Engineer: The target is Embryo-specific protein 3: MKRLRILTVVAIAFTSLPVQGSSTICSYSVEIETTCAQSAATSDHVSVRFGDSEGNLIIVKHLNNPKPLYAAKGGVRRGGYGGFGRCAIDMFEASGQCMSQRVCYLYLKKVGSDDWRPGWVRVLHRQDGGRVVVPVSYMFYFRTFVPENVWYGFDYCHSKGGGFVPHVVSFNE

The starting minibinder is: NQEEEYREIIRQYARKRARRLRDYRRSRRAGDGDAARRDLREYERVDRNLKLLQDIYRLWLQHQQQ

A model of the two together, with the target as the first chain:
């Protein structure tokens, strides 16, 4: 007589005593280029998600406070510039878990039907109140308009070479 | 598994497209011109996004064969 057994198992309970020092918050800059291509600009909400190979992760659910690093002139009181103009480079601040390794994945999510074609994105660590800014990621080069309502980007953390090929991920809810 | 993620997202958008087409057909049969125009725009938006996802998936597949 044979017993069919599906064993799944095991919870290793550990979390004994962590002297995890205080949770440390780090500050980063996310620099995003929007290309000069026709229809590249967007006024849609954009989120970013990035992290390292050790599980450290930062999510910015709405990139809405740009510091323009390069833009066609604005002229006026264009209050309400939300970033992502054609040919623009915008910097956004992000805070959260400190990266313990180079940032090796980054995803963008755009919500809405206003097409967007980003160029490059990179992450820099802001230190000393922003006086010192050190790159902590490679450049992430996007190649197409981004699809809406999905996380779209790159993950090199444990992938090996080959080309840099974008991934899609659904992190619903 | 990244291929599974692509296929699942594409499937979700294909179902969305089918729903928007049914909505458009329903509003058109009902003679509700404003609703029909909105439903057609939503169908076209979902269709465009689905086609972009399919193109990206094909590029991803090509790189896996190297």
């Amino acid at each position: 007589m044979k017993r069919l057994r599906i064993l799944t198992v095991v919870a290793i309970a550990f979390t004994s005593l962590p002297v995890q020092g205080s949770s440390t918050i780090c500050s980063y800059s996310v620099e995003i280029e929007t290309t000069c291509a026709q229809s590249a600009a967007t006024s849609d909400h954009v989120s970013v998600r990035f992290g390292d190979s050790e599980g450290n992760l930062i999510i910015v659910k709405h990139l809405n406070n740009p510091k323009p690093l390069y833009a066609a002139k604005g002229g006026v009181r264009r209050g309400g510039y939300g970033g992502f103009g054609r040919c623009a480079i915008d910097m956004f601040e992000a805070s959260g878990q400190c990266m313990s390794q180079r940032v090796c994945y980054l995803y963008l999510k755009k919500v809405g039907s206003d097409d967007w074609r980003p160029g490059w994105v990179r992450v820099l660590h802001r230190q000393d109140g922003g006086r010192v800014v050190v790159p902590v990621s490679y450049m992430f080069y996007f190649r197409t308009f981004v699809p809406e309502n999905v996380w779209y980007g790159f993950d090199y953390c444990h992938s090996k070479g080959g080309g840099f090929v974008p991934h899609v991920v659904s992190f619903n809810e | 598994n990244q291929e599974e993620e692509y296929r699942e997202i594409i499937r979700q958008y294909a179902r969305k497209r089918a729903r928007r087409l049914r909505d458009y057909r329903r509003s058109r049969r009902a003679g509700d011109g404003d609703a029909a125009r909105r439903d057609l725009r939503e169908y076209e938006r979902v269709d465009r996004n689905l086609k972009l996802l399919q193109d990206i998936y094909r590029l991803w597949l090509q790189h896996q064969q190297q």

Analyst: Every structure and outcome here reflects a computed view of the interface, not a laboratory measurement.

Engineer: The first variant changes the binder's E to V at position 5, L to E at position 53 and H to Y at position 63. E5 grazes target V168, V169 and S170, while L53 rests on target P147 and H63 on target V165. Does this sacrifice binding strength?

Analyst: Yes, predicted strength falls sharply, and no reliable bound arrangement emerges. A charge against target P147 may be costly, but the three effects can't be separated.

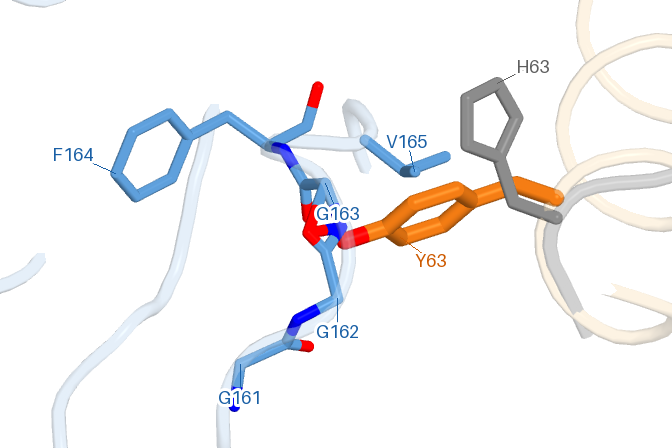
H to Y at position 63, overlaid on the earlier pose near target F164 and V165, with the old side chain gray, the new orange and target residues blue. Throughout, dashed lines are the polar contacts of just the one model drawn; the text goes by what most predictions agree on, which may be fewer bonds.

Engineer: Next come R to P at position 48, L to M at position 53 and I to L at position 56. R48 skims target S113 and D115; L53 and I56 meet target P147, and I56 also target Y152. Is this an upgrade?

Analyst: No, a large predicted downgrade, with no dependable placement. Proline probably disrupts the binder's second helix, though the other substitutions may contribute.

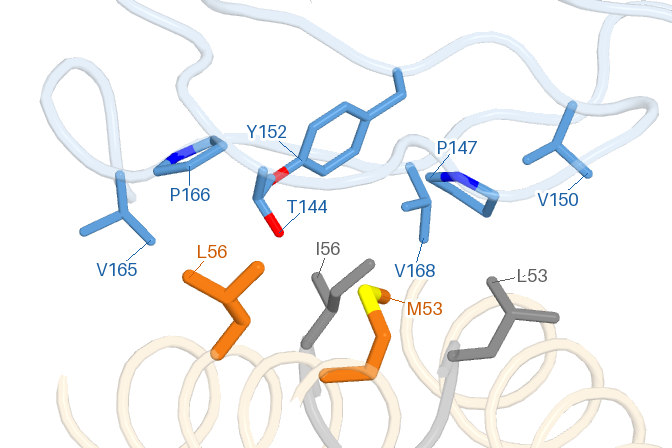
I to L at position 56 and L to M at position 53, near target P147, Y152 and V168.

Engineer: I'm considering ordering E to Y at position 5 with R to Y at position 48. Both original residues only brush the target. Does it bind better or worse than the reference, still our starting design?

Analyst: Worse; predicted binding drops, and the binder's placement is uncertain. Bulky rings may fit poorly where flexible, charged side chains sit.

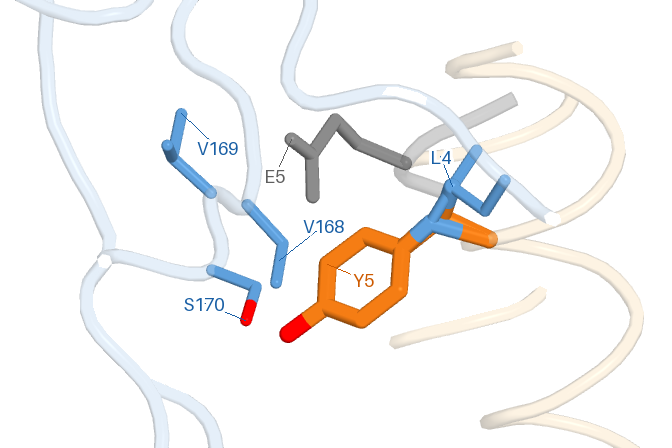
E to Y at position 5, near target V168, V169 and S170.

Engineer: In the second helix, N49 lies against target P147 and E148 and hydrogen bonds to the latter's backbone. With N to D at position 49, do we lose affinity?

Analyst: No, we gain a great deal in the prediction, and this becomes the reference. D49 keeps the proline contact and backbone bond. Binder K16 gains a salt bridge to target E148, and binder E5 and Y13 gain packing with target V169 and V150, respectively. Binder Q2 and Y6 lose their backbone bonds, and Q2 leaves target H167. Aspartate may favor a better seating of the helices, though its own contacts don't explain the gain.

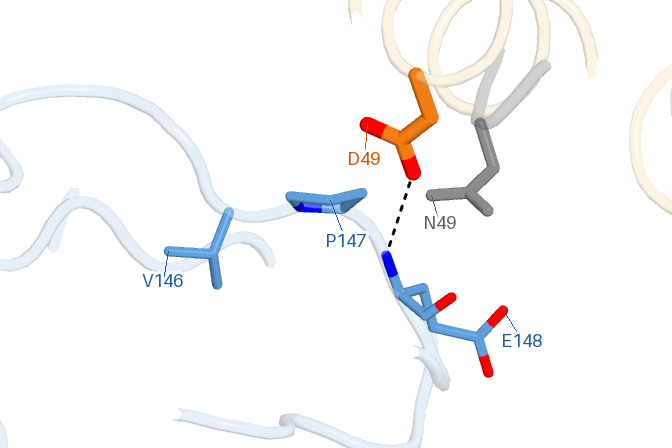
N to D at position 49, near target V146, P147 and E148.

Engineer: Now take E to Q at position 42 and I to V at position 56. E42 hydrogen bonds to target S113, and I56 contacts target Y152, P166 and V168. Does this weaken or strengthen the association?

Analyst: It strengthens the modelled association, so both carry forward. Q42 only grazes target S113, V56 sits against target P166, H167 and V168, and binder L52 reaches target Y152, although binder E5 and I9 lose some packing. Removing a charge near target D115 could help, as could the smaller valine's fit.

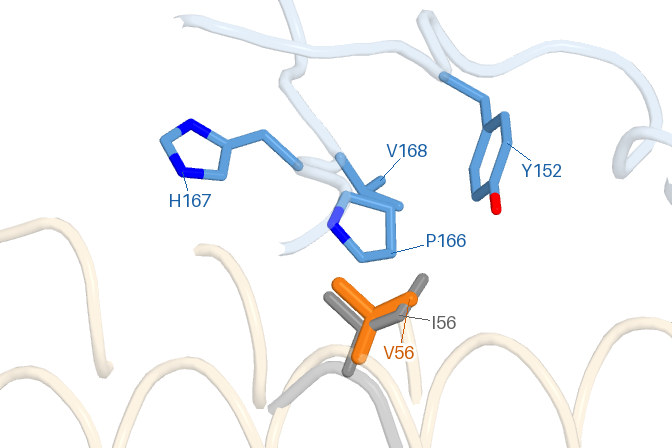
I to V at position 56, near target Y152, P166, H167 and V168.

Engineer: Binder Y6 and L53 both lean on target V168. Does Y to F at position 6 with L to E at position 53 sacrifice strength?

Analyst: Yes, much of the predicted strength goes, leaving no trustworthy pose. Phenylalanine keeps the ring, so I suspect the glutamate, whose charge suits a nonpolar patch poorly.

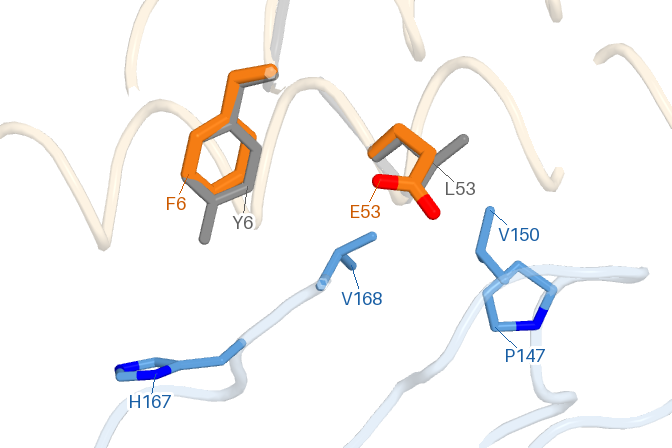
L to E at position 53 and Y to F at position 6, overlaid on the earlier pose near target P147 and V168.

Engineer: In the first helix, E5 hydrogen bonds to the backbone of target S170. Is E to A at position 5 an upgrade?

Analyst: No, a predicted downgrade. A5 hardly reaches target S170, and binder Y13, V56 and H63 each lose packing, despite new contacts from binder Q2 and L53. Alanine's side chain can't hydrogen bond, which probably loosens this edge of the interface.

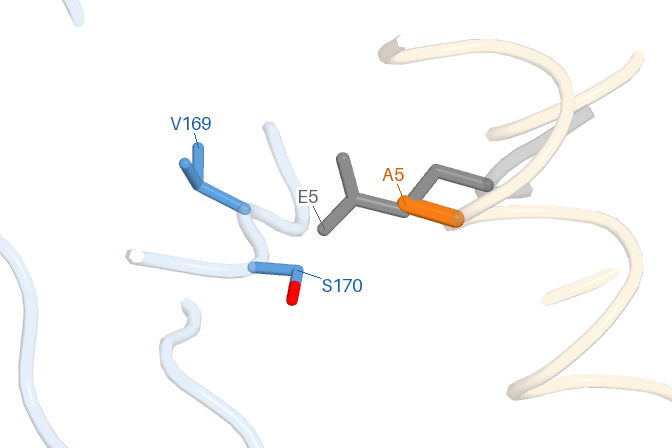
E to A at position 5, near target V169 and S170.

Engineer: Suppose I order Q to N at position 42 with R to Y at position 48. Q42 skims target S113, while R48 forms a salt bridge with target D115 and lies against target F145. Better or worse than the reference?

Analyst: Far worse; computed binding drops, with no clear docking arrangement. Tyrosine can't replace the salt bridge, which seems likelier to matter than shortening Q42.

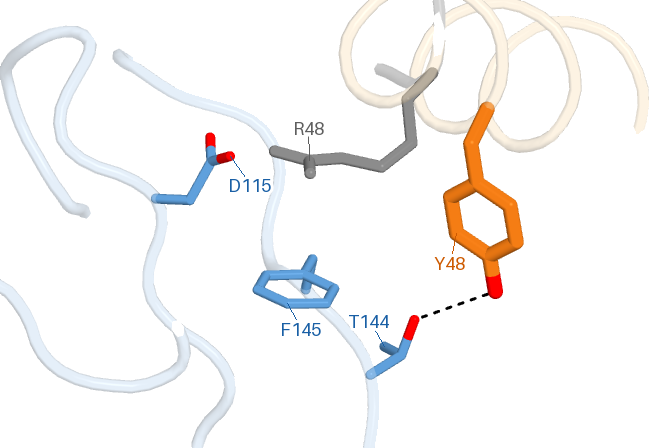
R to Y at position 48, near target D115, T144 and F145.

Engineer: Binder Y13 bonds to the backbone of target E148 and touches target V150, while R48 pairs with target D115. With Y to L at position 13 and R to V at position 48, do we lose affinity?

Analyst: Yes, expected affinity falls steeply, and the pose is unresolved. Neither replacement can supply the polar interaction it removes, a plausible cause.

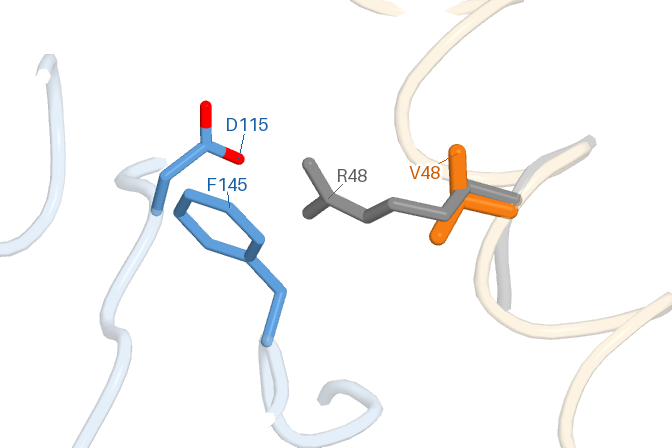
R to V at position 48, overlaid on the earlier pose near target D115 and F145.

Engineer: Consider E to L at position 5, L to S at position 52 and H to F at position 63. E5 bonds to target S170, L52 covers target P147 and Y152, and H63 meets target V165. Is the association weaker or stronger?

Analyst: Much weaker in the prediction, and the binder sits differently. L5 contacts target V169 and S170, S52 grazes target V165, and F63 has no consistent partner. Losing the central leucine's nonpolar bulk may help drive the shift.

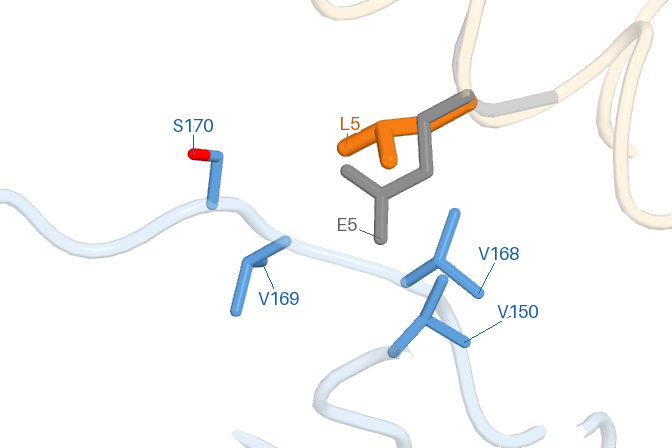
E to L at position 5, with the old binder overlaid on the new pose near target V168, V169 and S170.

Engineer: Does R to F at position 48 with H to W at position 63 sacrifice strength? R48 engages target D115 and F145, and H63 rests on target V165.

Analyst: Yes, the predicted loss is large, with no convincing placement. Phenylalanine gives up the charge pairing, and tryptophan may be too bulky; either could be responsible.

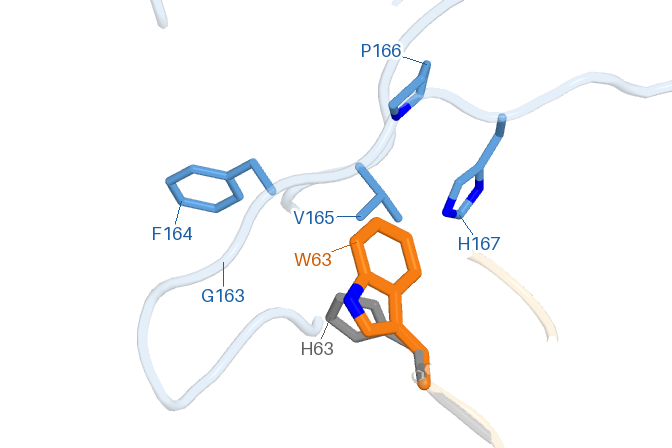
H to W at position 63, overlaid on the earlier pose near target F164, V165 and P166.

Engineer: How about Y to N at position 6, L to K at position 53 and L to A at position 59? Y6 and L53 contact target V168, and L59 target V165. Is that an upgrade?

Analyst: No, a major computed downgrade, without a reliable pose. All three reduce nonpolar surface facing the target's valines, which likely undermines packing.

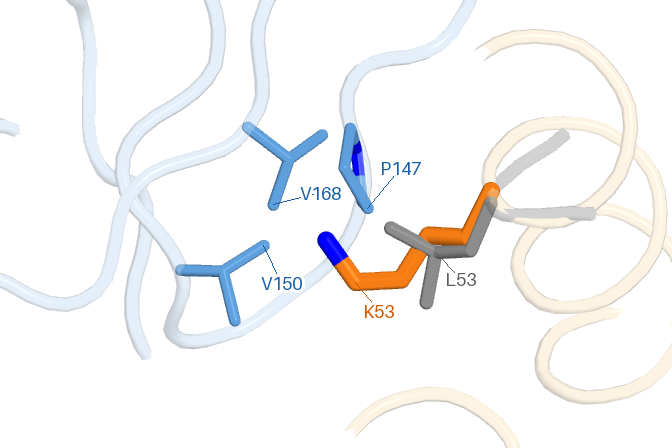
L to K at position 53, overlaid on the earlier pose near target P147, V150 and V168.

Engineer: I could order Y to E at position 6, D to P at position 49 and L to V at position 59. Y6 meets target V168, D49 target P147 and E148, and L59 target V165. Does it bind better or worse?

Analyst: Far worse by prediction, and no settled arrangement appears. Proline removes a hydrogen-bonding side chain and may kink the helix, while the others may weaken packing.

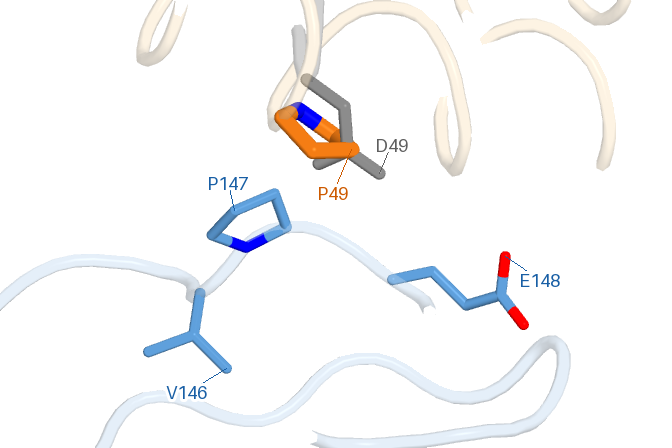
D to P at position 49, overlaid on the earlier pose near target P147 and E148.

Engineer: Binder R48 pairs with target D115, and D49 bonds to the backbone of target E148. If we make R to L at position 48 and D to W at position 49, do we lose affinity?

Analyst: Yes, predicted affinity plunges, and the binder can't be placed with confidence. Both polar interactions are presumably lost, and tryptophan may crowd the target loop.

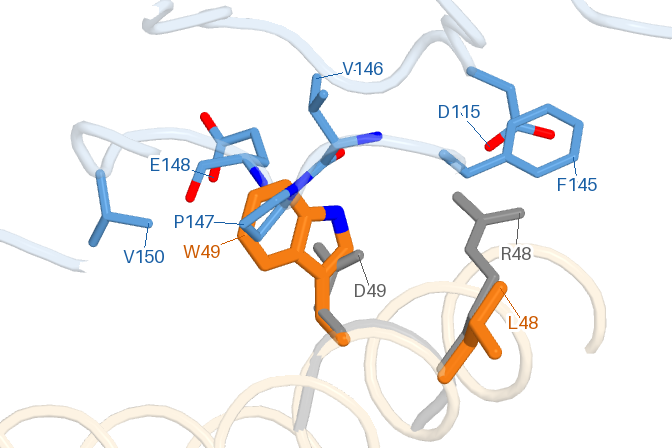
D to W at position 49 and R to L at position 48, near target D115, F145, P147 and E148.

Engineer: Binder Q12 has no lasting contact with the target. Does Q to N at position 12 weaken or strengthen the association?

Analyst: Neither, as modelled, so the reference keeps Q12. N12 also lacks a partner; binder E5 and L53 gain packing while Y13 loses some. A similar amide outside the interface probably matters little.

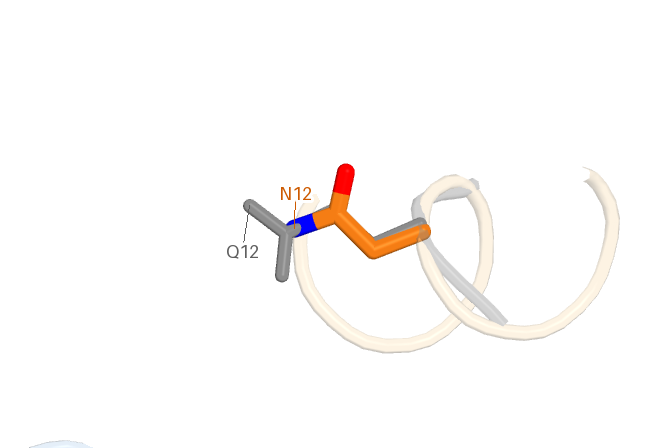
Q to N at position 12, with no target residue close enough to draw.

Engineer: Binder Y6 lies against target V168. Does Y to V at position 6 alone sacrifice strength?

Analyst: Yes, predicted strength declines. V6 scarcely reaches target V168, and binder H63 loses its contact with target V165. Valine seems too short to span the gap the ring fills.

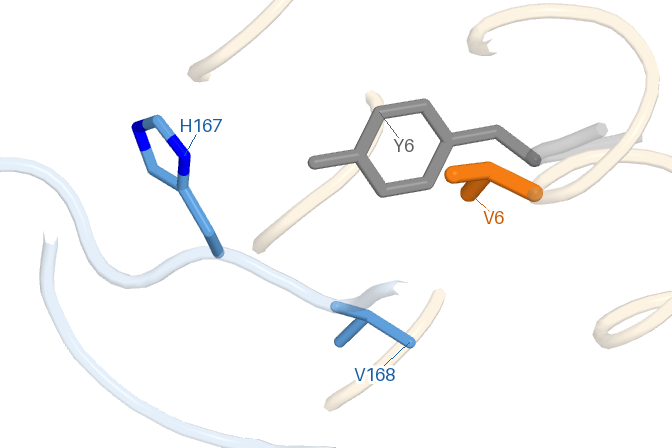
Y to V at position 6, near target H167 and V168.

Engineer: Take Q to R at position 2, Y to H at position 13 and H to L at position 63. Q2 brushes target V168, Y13 engages target E148 and V150, and H63 touches target V165. Is this an upgrade?

Analyst: Yes, a predicted upgrade, and the new reference. R2 hydrogen bonds to the backbone of target V168, H13 keeps the backbone bond to target E148, and L63 rests on target V165. Binder I9 picks up target V150 and binder L53 target P147, while V56 leaves target H167. Arginine's reach or leucine's nonpolar fit may help, but no single substitution can take the credit.

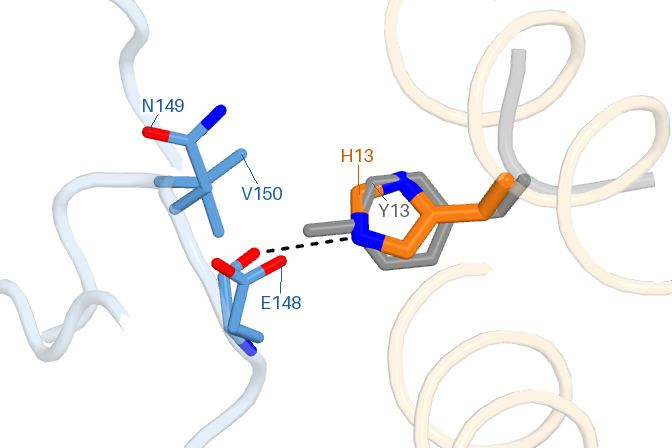
Y to H at position 13, near target E148, N149 and V150.

Engineer: Binder E5 now touches target V169 and S170, bonding to the serine's backbone and side chain. If I order E to F at position 5, is binding better or worse?

Analyst: Worse; expected binding drops. F5 lies across target V168, V169 and S170 without those hydrogen bonds. Binder R2 loses its bond too, and I9 and V56 lose some packing. Nonpolar contact apparently can't replace the polar attachment here.

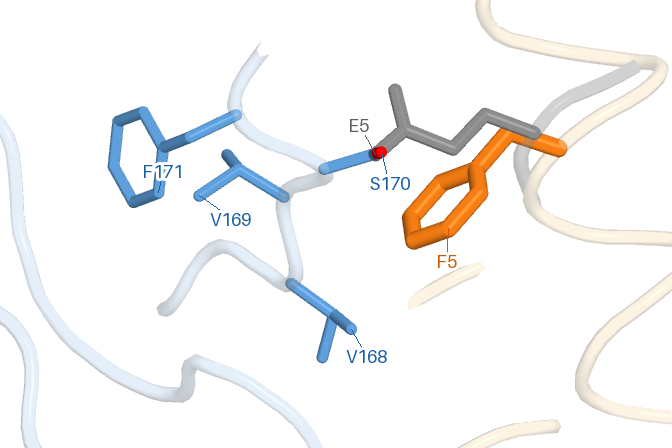
E to F at position 5, near target V168, V169 and S170.

Engineer: Binder K16 forms a salt bridge with target E148. Binder R45 forms one with target D115 and bonds to the backbone of target S113. With K to Q at position 16 and R to K at position 45, do we lose affinity?

Analyst: No, predicted affinity is about the same, and the reference stays. Q16 has no stable contact and binder R2 loses its bond, but K45 touches target S113 and pairs with target E148, albeit near the like charge of target K110. The new bridge may offset the losses.

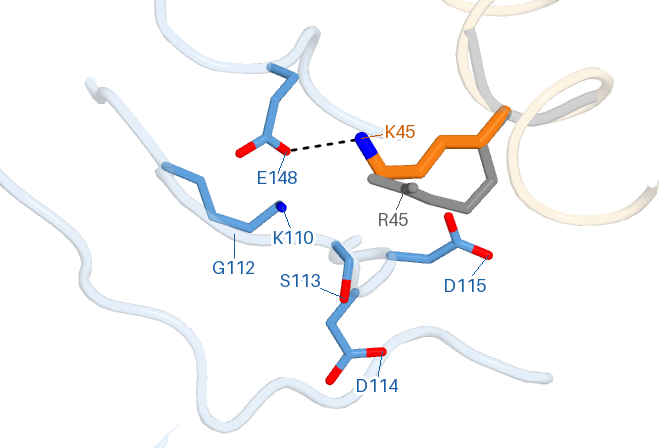
R to K at position 45, near target K110, S113, D115 and E148.

Engineer: Which design is best overall?

Analyst: The one carrying Q to R at position 2, Y to H at position 13, E to Q at position 42, N to D at position 49, I to V at position 56 and H to L at position 63. It has a confidently modelled interface and is predicted to bind far better than the start: NREEEYREIIRQHARKRARRLRDYRRSRRAGDGDAARRDLRQYERVDRDLKLLQDVYRLWLQLQQQ

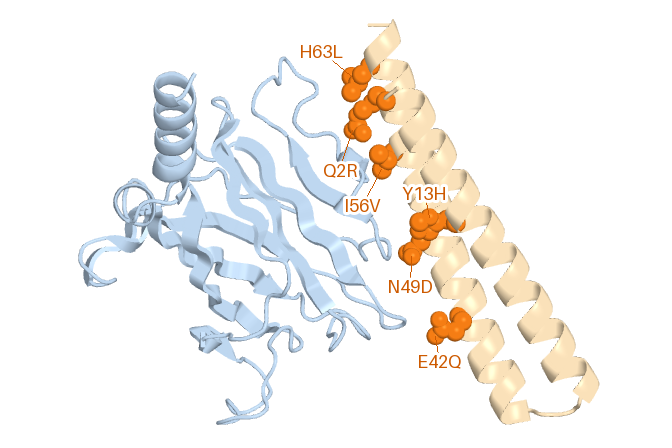
The final complex, with the target pale blue, the binder pale orange and side chains that differ from the start as orange spheres.

Engineer: What does this target want from a binder?

Analyst: The predictions favor aspartate at binder position 49, against target P147 and E148, the only gain traced to one substitution. Nearby, they favor a hydrogen-bonding ring at binder position 13 and positive charges facing the target's acids: binder R41, R45 and R48 at target D115, and binder K16 at target E148, with some latitude at positions 16 and 45.

They also favor aliphatic side chains at binder positions 9, 52, 53, 56, 59 and 63, covering target P147, V150, Y152, V165, P166 and V168. Along target V168 to S170, they prefer tyrosine at binder position 6 and hydrogen bonds from E5 and possibly R2.

They disfavor a nonpolar residue at binder position 5 or a small one at 6. Judging only from combined substitutions, they also argue against replacing R48, putting a charge at 53, serine at 52 or a large aromatic at 63, and placing proline at 48 or 49 in the second helix.